# Fitting an antibody to a Fido domain

This site asks a binder to handle opposite charges and exposed hydrocarbon at once. Arginines and aspartates sit among small nonpolar side chains on the target's helices, next to a loop with accessible backbone groups. Covering such a surface displaces water, so the polar groups that become buried need new partners.

The target is a Fido domain-containing protein from Cyanobacteriota, possibly just one domain of it: MNHPFLDGNKRTAFAVIDAFLRLNGYRLSLGNDDAYQLVLEVVQKTVSKEALSDRLKQVVVPSR

The starting binder is an antibody Fv: VH: QVQLVQSGAEVKKPGASVKVSCKASGYTFTDAYMHWVRQAPGQGLEWMGYIDVDIGFTEYNQKFKDRVTMTRDTSTSTVYMELSSLRSEDTAVYYCARTYVGRNPDFYWGQGTLVTVSS VL: DVVMTQSPLSLPVTLGQPASISCRSSQSLLNALGNNSLHWFQQRPGQSPRRLIYKASNRLSGVPDRFSGSGSGTDFTLKISRVEAEDVGVYYCSQDLYGEYTFGGGTKVEIK

The predicted pose of the binder on its target:
């Protein structure tokens, strides 16, 4: 049971994912209070690639 | 006991720059976003942008994007906001405010820094 | 560009009476998790703002239960069930659906 972002890096993993999305013209549409928990849920659960893609598509929008 | 202590009031002439500091204590500095919000005399709150203190990533309100720079110094637990090409309409109290990433809904504000721009 | 509109701009209230403040957003603030990214702040005279309510209806620790938030989507309300002297100040709604804040114009609550 070894996730690369599970222990000491959870906050940094969120920061990198959020910054990556913004730099590529996207935004998480969850608000600060919900965005961190969702990203951690995705990282921690080791879900299939299909489930990961479906989950992110629900919460990402293009930047304006 | 979270504290955000900002630098003192400043008087500037049009065209100058101002750099306001915000020294943080009482929490893990790199776990947070630091926002800057200003309030002109008798007016409402205007969000200027944030810095992710962990990785240094910044996002600015488009109104200020060409004139604002936010930075941090992790060795002194201090965030800075610099606003350039000052105009009289930039006269305001400038607040730093911390949001915690994730589960903690707290939104802590510094005491504010009055910046007066006058000829 | 999410625009937040508050009403009224000024709200004189008799001590012990209720107060109600409206906030409307130019787009829905309901996210995919079923939560509204709408928050309420209080600024007492001469003080920094403080957050009262997050995600439309959740009081922060230490906020009296006479404050309540309600609404969903684009229309939200902050209520003070019995206004007290320390409730004087300006109240702002705010959204951060995309991680970037906008504030309403504020509602000044005064004792008359």
């Amino acid at each position: 049971m070894n996730h690369p972002f599970l222990d000491g890096n959870k906050r940094t993993a969120f920061a990198v994912i959020d910054a990556f999305l913004r730099l590529n013209g996207y935004r998480l549409s969850l608000g600060n209070d919900d965005a961190y928990q969702l990203v951690l849920e995705v990282v921690q659960k080791t879900v299939s690639k299909e489930a990961l893609s479906d989950r992110l598509k629900q919460v990402v929008v293009p930047s304006r | 006991q979270v504290q955000l202590v900002q630098s003192g009031a400043e008087v500037k002439k049009p065209g100058a720059s101002v750099k306001v500091s915000c020294k943080a204590s009482g929490y893990t500095f790199t776990d947070a976003y630091m926002h800057w919000v200003r309030q002109a005399p008798g007016q409402g709150l205007e969000w200027m942008g944030y810095i992710d203190v962990d990785i240094g990533f910044t996002e600015y309100n488009q109104k200020f994007k060409d004139r604002v720079t936010m930075t941090r110094d992790t060795s002194t637990s201090t965030v800075y906001m610099e606003l350039s090409s000052l105009r009289s309409e930039d006269t305001a109290v400038y607040y730093c405010a911390r949001t915690y990433v994730g589960r903690n809904p707290d939104f802590y504000w510094g005491q504010g820094t009055l910046v007066t721009v006058s000829s | 560009d999410v625009v937040m509109t508050q009403s009224p701009l000024s709200l004189p209230v008799t001590l012990g009476q209720p107060a109600s403040i409206s906030c409307r957003s130019s787009q829905s603030l309901l996210n995919a998790l079923g939560n509204n990214s709408l928050h309420w702040f209080q600024q007492r005279p001469g003080q920094s703002p403080r957050r009262l309510i997050y995600k439309a209806s959740n009081r922060l620790s230490g906020v009296p239960d006479r404050f309540s938030g309600s609404g969903s989507g684009t229309d939200f309300t902050l209520k003070i069930s019995r206004v007290e002297a320390e409730d004087v100040g300006v109240y702002y709604c705010s959204q951060d659906l995309y991680g970037e804040y906008t504030f309403g114009g504020g509602t000044k609550v005064e004792i008359k």

All structures and binding effects here are computed, not measured. Numbering is sequential along each chain. Antibody residues are labelled heavy-chain or light-chain, and unlabelled residues belong to the target. Each step is compared with the baseline, the best design up to that point.

## Step 1: heavy-chain Ile55→Ser / light-chain Leu33→Glu / Tyr54→Asn

Heavy-chain Ile55, in CDR-H2, rests on Ala15. Light-chain Leu33, in CDR-L1, lies against Leu30 and Asp34, while light-chain framework Tyr54 grazes Asp33. Making all three more polar is predicted to weaken binding greatly, and no reliable pose emerges. Lost nonpolar contact and a new carboxylate near Asp34 are plausible causes.

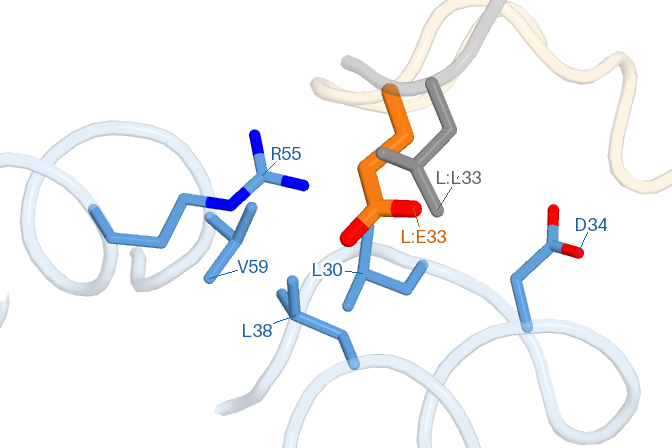
Light-chain Leu33→Glu, laid onto the earlier pose near Leu30, Asp34 and Arg55, with the old side chain gray, the new one orange and target residues blue. Here and below, any dashes link polar atoms that lie close in one sampled model; a bond that most other predictions lack is treated as absent in the text.

## Step 2: light-chain Leu97→Phe

This CDR-L3 leucine touches Ser29 and makes backbone hydrogen bonds with Leu30 and Gly31. Phenylalanine is predicted to improve binding and enters the baseline. It keeps the Ser29 contact and the Leu30 bond, though not the Gly31 bond. A flat ring may cover this loop better, but the contacts alone do not explain the gain.

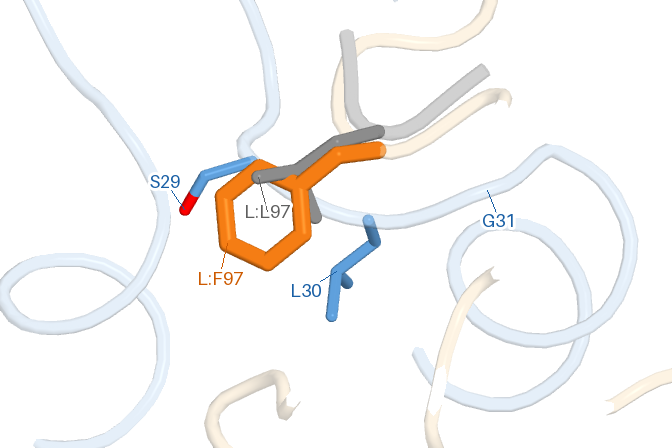
Light-chain Leu97→Phe beside Ser29, Leu30 and Gly31.

## Step 3: heavy-chain Phe57→Pro / Glu59→Gly / light-chain Phe97→Ser

In CDR-H2, heavy-chain Phe57 covers Ala19, Arg22 and Leu23, and heavy-chain Glu59 forms a salt bridge with Arg22. Light-chain Phe97 sits on Ser29. Shrinking all three is computed to be highly unfavorable. The model cannot place the antibody with confidence, probably because two rings and a charge partner disappear together.

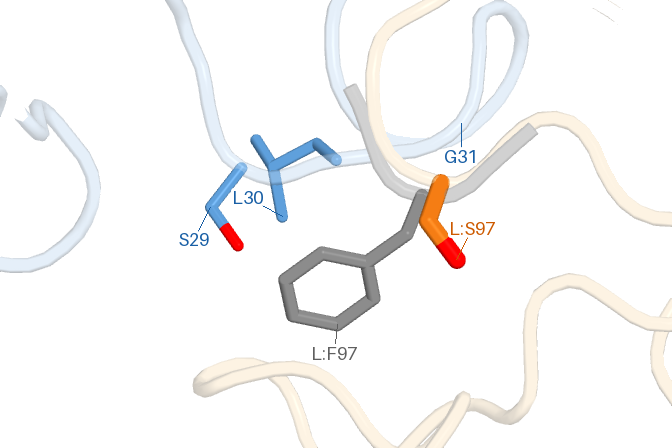
Light-chain Phe97→Ser with Ser29, Leu30 and Gly31.

## Step 4: heavy-chain Asp52→Phe / Tyr100→Leu

Heavy-chain Asp52, in CDR-H2, pairs with Arg11, and heavy-chain Tyr100, in CDR-H3, only brushes Asp33. The double mutation is predicted to strengthen binding and is carried forward. The phenylalanine spreads over Arg11, Thr12 and Ala15, the leucine also reaches Arg11, and heavy-chain Asp31 takes over the salt bridge. The pair seems to bury more helix surface while leaving the arginine compensated.

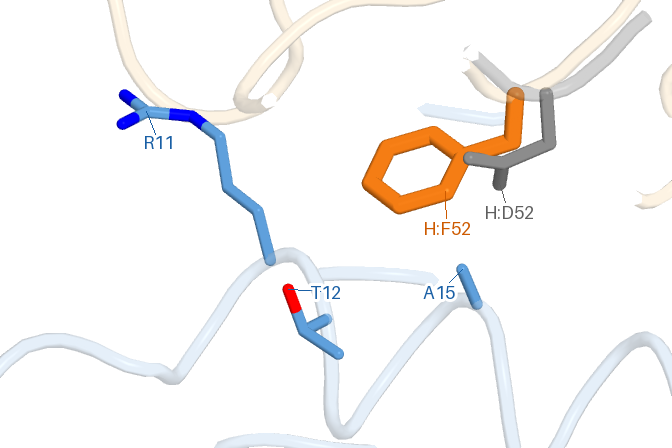
Heavy-chain Asp52→Phe with Arg11, Thr12 and Ala15.

## Step 5: heavy-chain Pro105→Ala / light-chain Ser37→Asn

Both residues are marginal: heavy-chain Pro105 in CDR-H3 skims Asp33, and light-chain Ser37 in CDR-L1 skims Gly31. Predicted binding is about the same, so the baseline stays. The asparagine bonds to the Leu30 backbone, the alanine makes no lasting contact, and heavy-chain Asp31 loses its salt bridge. Gains and losses may cancel.

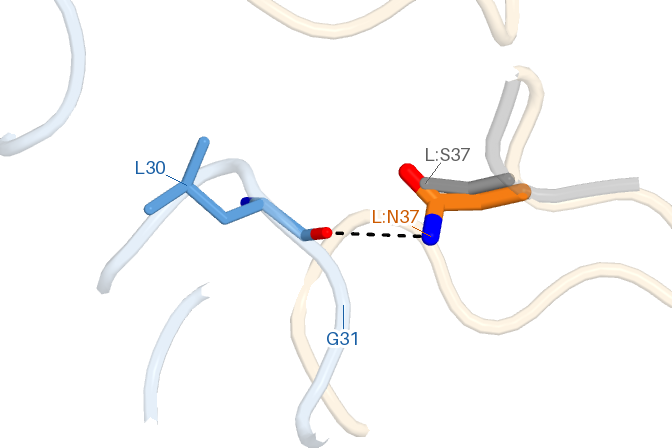
Light-chain Ser37→Asn near Leu30 and Gly31.

## Step 6: heavy-chain Phe52→Tyr / light-chain Tyr98→Asn / Gly99→Ala

Heavy-chain Phe52 covers Arg11, Thr12 and Ala15. In CDR-L3, light-chain Tyr98 contacts Arg27, Ser29 and Val61 and bonds through its backbone to Arg22, while light-chain Gly99 pairs with the Leu30 backbone. By the model, the variant is about as likely to bind, and it is not kept. The new tyrosine shifts to Phe14, Ala15 and Asp18, the asparagine's backbone bonds to Arg27 and Ser29, and the alanine touches Ser29. The interface apparently trades contacts for equivalent ones.

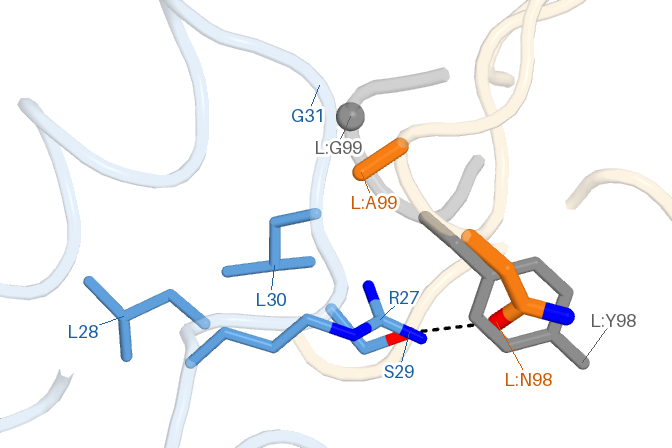
Light-chain Tyr98→Asn / Gly99→Ala along Arg27 to Gly31, with the old binder laid onto the new pose.

## Step 7: heavy-chain Thr99→Ile / Leu100→Tyr / Val101→Phe

In CDR-H3, heavy-chain Thr99 has no persistent partner and heavy-chain Leu100 touches Arg11. Heavy-chain Val101 contacts Arg11, Asn32 and Tyr36, with a backbone bond to Arg11. The set is computed to be favorable and becomes the baseline.

The phenylalanine lies against Asp33 and Tyr36, bonding to the latter through its backbone. The isoleucine grazes Asn32, and the restored tyrosine makes no stable contact. Light-chain Arg51 also gains a salt bridge to Asp33. Aromatic packing against Tyr36 is an attractive explanation, but no variant separates these mutations.

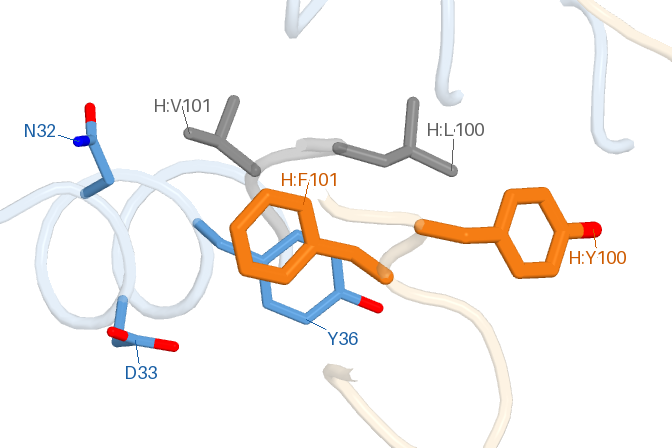
Heavy-chain Val101→Phe / Leu100→Tyr near Asn32, Asp33 and Tyr36, with the old binder laid onto the new pose.

## Step 8: light-chain Phe97→Trp

The phenylalanine rests on Ser29 and pairs with the Leu30 backbone. Enlarging the ring is predicted to impair binding. Tryptophan keeps both interactions, but heavy-chain contacts with Thr12 and Val16 vanish, and heavy-chain Arg98 approaches the like-charged Arg11. The extra bulk may nudge the whole Fv, which would make phenylalanine about the size this spot accepts.

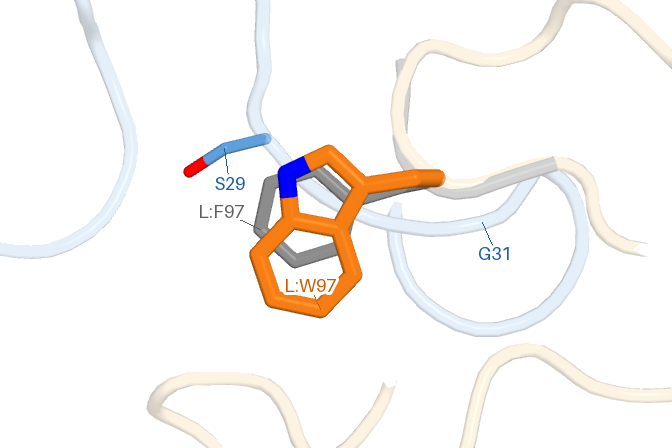
Light-chain Phe97→Trp beside Ser29 and Gly31.

## Step 9: heavy-chain Asp31→Gln / light-chain Asp96→Gln

Heavy-chain Asp31, in CDR-H1, touches Gly8 and holds Arg11 by a salt bridge and a backbone bond. Light-chain Asp96, in CDR-L3, touches Gly31 and bonds to Asn32, close to the like-charged Asp33. With both neutralized, the design is far less likely to bind, by the model. The heavy-chain glutamine keeps only Gly8. The light-chain glutamine still bonds to Asn32, but light-chain Gly99 and Tyr101 no longer do. These losses presumably outweigh any relief from repulsion.

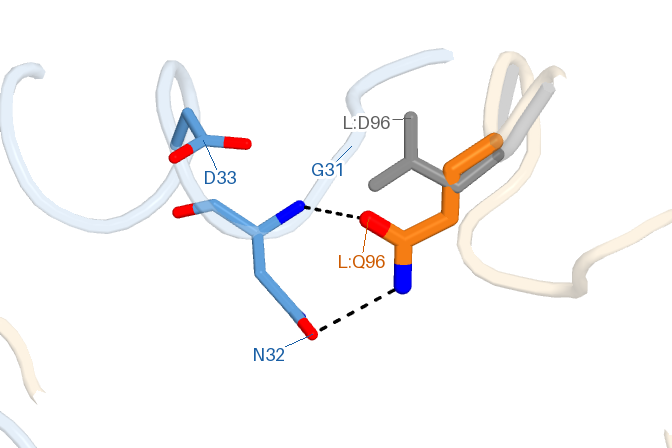
Light-chain Asp96→Gln with Gly31, Asn32 and Asp33.

## Step 10: heavy-chain Tyr33→Pro / light-chain Tyr101→His

Heavy-chain Tyr33, in CDR-H1, lightly touches Phe14, Ala15 and Asp18. Light-chain Tyr101, in CDR-L3, hydrogen-bonds to Asn32. Replacing them is predicted to impair binding severely, leaving no trustworthy pose. Proline could distort its loop, and histidine may be too short to reach Asn32.

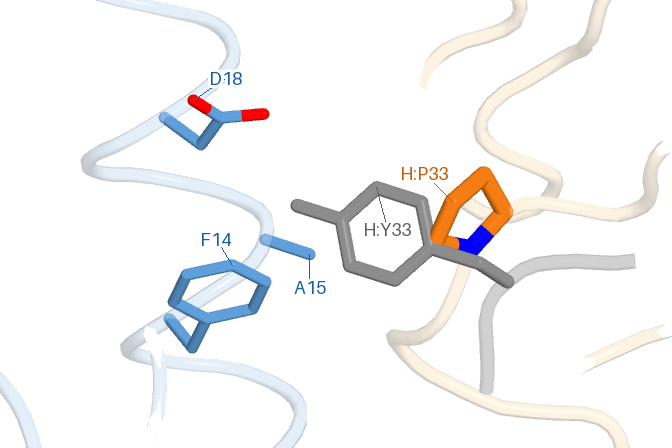
Heavy-chain Tyr33→Pro near Phe14, Ala15 and Asp18.

## Step 11: heavy-chain Asp54→Ser

This CDR-H2 aspartate touches and hydrogen-bonds to Thr12. Serine leaves predicted binding essentially unchanged, and the baseline stands. Only a faint Thr12 contact remains, so the bond appears to be worth little, perhaps because water replaces it easily.

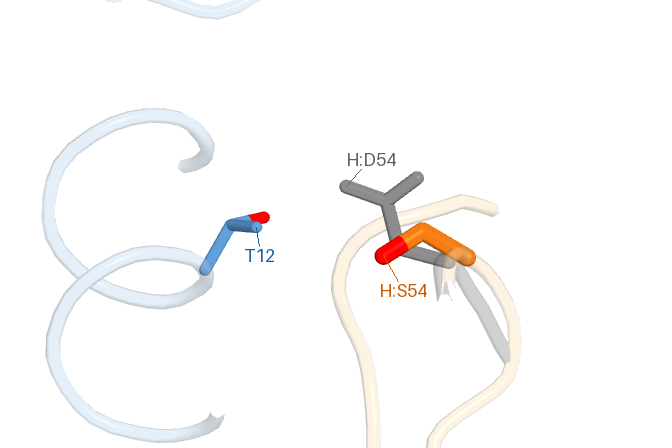
Heavy-chain Asp54→Ser beside Thr12.

## Step 12: heavy-chain Phe52→Gln

The ring now covers Thr12 and Ala15. Glutamine is computed to be roughly neutral and is not adopted. It keeps the Ala15 contact, and heavy-chain Ile55 joins it there. On this baseline an aromatic ring seems unnecessary, which cautions against crediting step 4 to the ring alone.

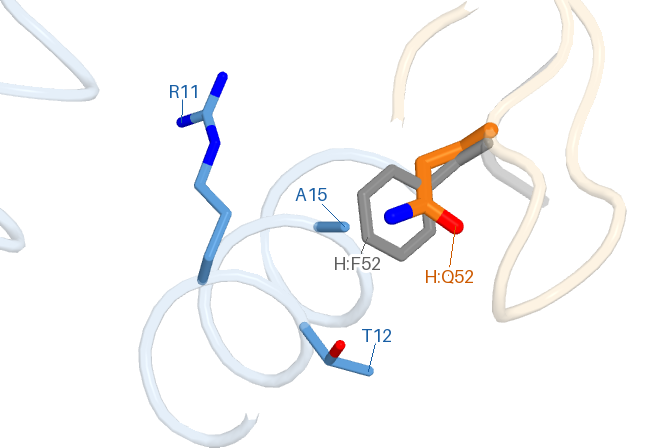
Heavy-chain Phe52→Gln with Arg11, Thr12 and Ala15.

## Step 13: heavy-chain Phe57→Trp / light-chain Asn31→Arg

Heavy-chain Phe57 sits on Ala19, Arg22 and Leu23, and light-chain Asn31, in CDR-L1, bonds to Asp34. The two larger side chains are predicted to weaken binding sharply. No convincing pose is found. Arginine could in principle pair with Asp34, but either replacement may overfill its space.

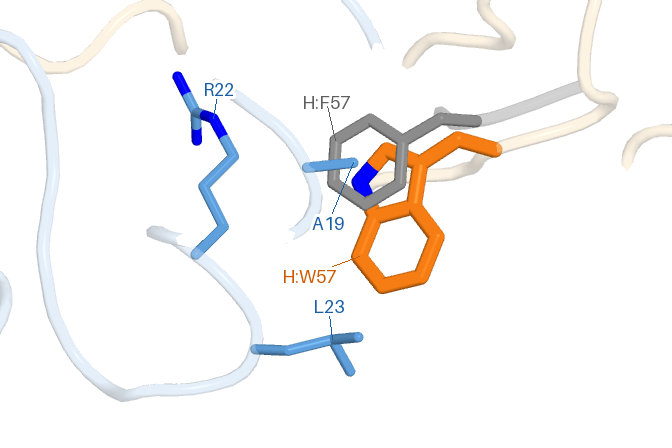
Heavy-chain Phe57→Trp with Ala19, Arg22 and Leu23.

## Step 14: light-chain Tyr98→Phe / Gly99→Ile

Light-chain Tyr98 lies on Arg27 and Ser29 with a backbone bond to Arg22, and light-chain Gly99 bonds through its backbone to Asn32. The model makes this pair strongly unfavorable for binding. The phenylalanine extends its contacts to Leu28, Leu30 and Val61, but the isoleucine touches Asn32 without the hydrogen bond, and light-chain Phe97 loses its Leu30 bond. Alanine was tolerated in step 6, so a branched side chain may be too much for this loop position.

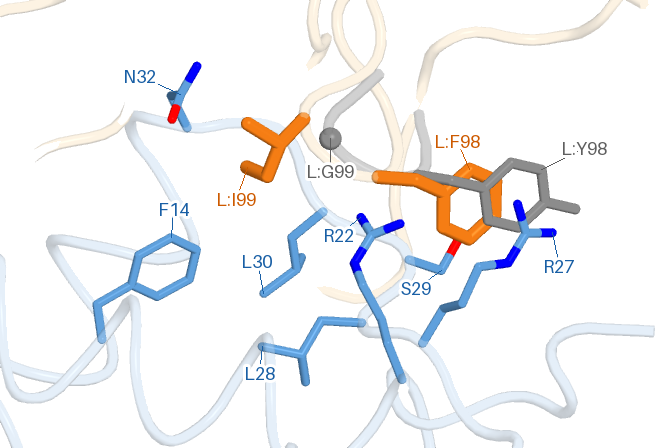
Light-chain Tyr98→Phe / Gly99→Ile near Arg22, Arg27 to Leu30, and Asn32.

## Step 15: heavy-chain Phe57→His / light-chain Tyr98→Asp

These rings flank Arg22, the heavy-chain one on Ala19 and Leu23, the light-chain one on Arg27 and Ser29. Polar replacements make the design much less likely to bind, by the model. The aspartate gains a salt bridge to Arg27, but the histidine retains only Ala19, and light-chain Asp96 and Gly99 lose bonds to Asn32. The new ion pair apparently cannot repay those losses.

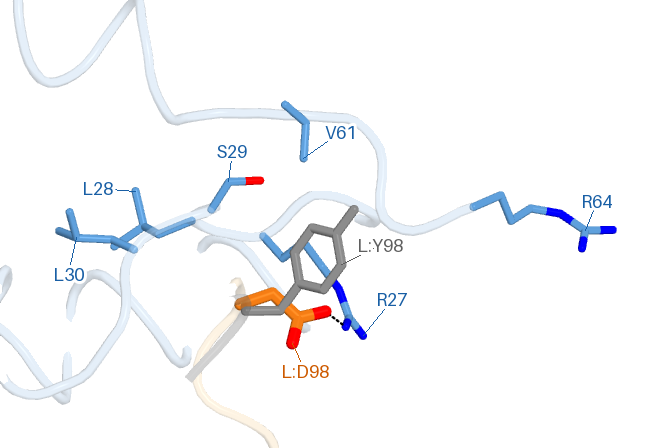
Light-chain Tyr98→Asp near Arg27, Ser29, Val61 and Arg64.

## Step 16: light-chain Leu33→His / Gly99→Gln

Light-chain Leu33 now leans on Arg55, while light-chain Gly99 supplies its backbone bond to Asn32. The combination is computed to be unfavorable. Yet the histidine bonds to Arg55 and touches Leu30, Leu38 and Val59, and the glutamine keeps the Asn32 bond while adding others to the Leu28 and Leu30 backbone. The contacts do not explain the decline, though burying polar groups may cost more than they return.

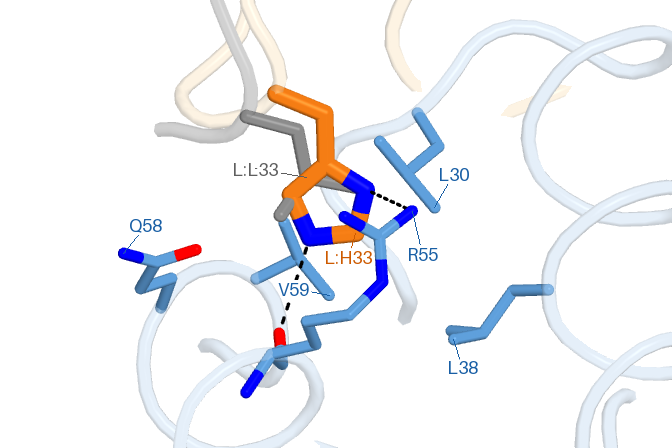
Light-chain Leu33→His among Leu30, Leu38, Arg55, Gln58 and Val59.

## Step 17: heavy-chain Phe52→Leu / light-chain Leu33→Lys

Heavy-chain Phe52 contacts Thr12 and Ala15, and light-chain Leu33 contacts Arg55. A large drop in binding is predicted for the pair. The new leucine keeps Ala15, while the lysine reaches Leu30 and Asp34 but puts its charge near Arg55. Light-chain Asp96 and Gly99 again lose bonds to Asn32. Since the heavy-chain position tolerates glutamine, the lysine is the likelier cause.

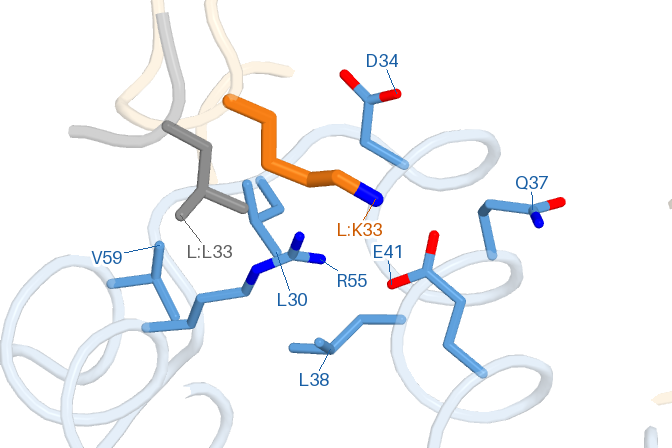
Light-chain Leu33→Lys near Leu30, Asp34, Glu41 and Arg55.

## Step 18: light-chain Ser37→Asn

The serine makes only glancing contact with Gly31 and Asp34. Alone and on this baseline, asparagine is predicted to weaken binding. It bonds to the Gly31 backbone, while light-chain Asp96 and Gly99 lose bonds to Asn32, so it may disturb the neighboring network. The neutral result in step 5 came with a second mutation and a different CDR-H3, suggesting that context matters.

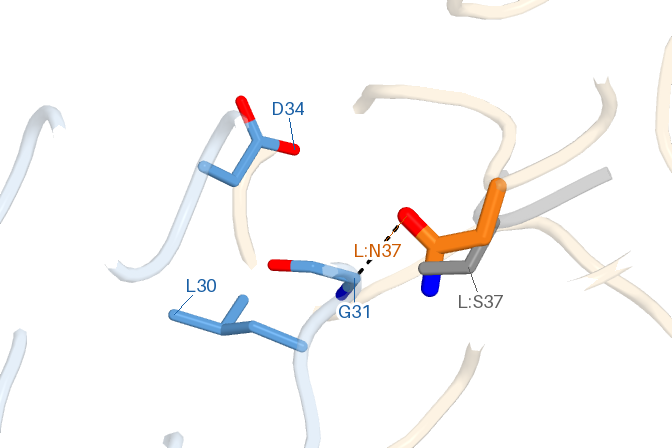
Light-chain Ser37→Asn with Leu30, Gly31 and Asp34.

## The resulting design

The best design is the baseline from step 7, carrying heavy-chain Asp52→Phe / Thr99→Ile / Val101→Phe and light-chain Leu97→Phe. Its interface is modelled with confidence, and it is predicted to bind far better than the start.

Its sequence is: VH: QVQLVQSGAEVKKPGASVKVSCKASGYTFTDAYMHWVRQAPGQGLEWMGYIFVDIGFTEYNQKFKDRVTMTRDTSTSTVYMELSSLRSEDTAVYYCARIYFGRNPDFYWGQGTLVTVSS VL: DVVMTQSPLSLPVTLGQPASISCRSSQSLLNALGNNSLHWFQQRPGQSPRRLIYKASNRLSGVPDRFSGSGSGTDFTLKISRVEAEDVGVYYCSQDFYGEYTFGGGTKVEIK

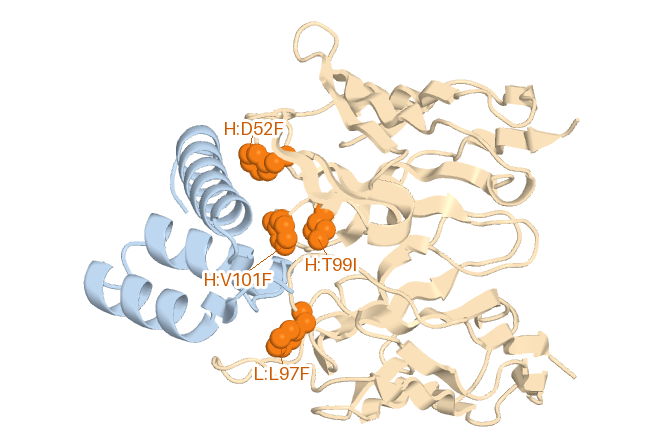
The final complex, with the target pale blue, the binder pale orange and side chains that differ from the start as orange spheres.

## What this target wants

The predictions favor moderately sized nonpolar side chains on the exposed patches. Phenylalanine at light-chain 97, over Ser29, has the most direct support, outperforming both leucine and tryptophan. The best design also has phenylalanine at heavy-chain 101 against Tyr36 and at heavy-chain 57 over Ala19 and Leu23, with leucine at light-chain 33 beside Arg55. Evidence for these comes only from combined mutations. Heavy-chain 52 and 54 appear more forgiving.

Around these patches, the model favors keeping charges paired: heavy-chain Asp31 with Arg11, heavy-chain Glu59 and light-chain Glu100 with Arg22, and light-chain Arg51 and Lys55 with Asp33 and Asp34. It also favors preserving the hydrogen bonds from light-chain Asp96, Gly99 and Tyr101 to Asn32, since losses there repeatedly accompany weaker predicted binding.

The predictions argue against bulk at light-chain 37 and 99, charge at light-chain 33, and new polar contacts that come at the expense of the Asn32 network.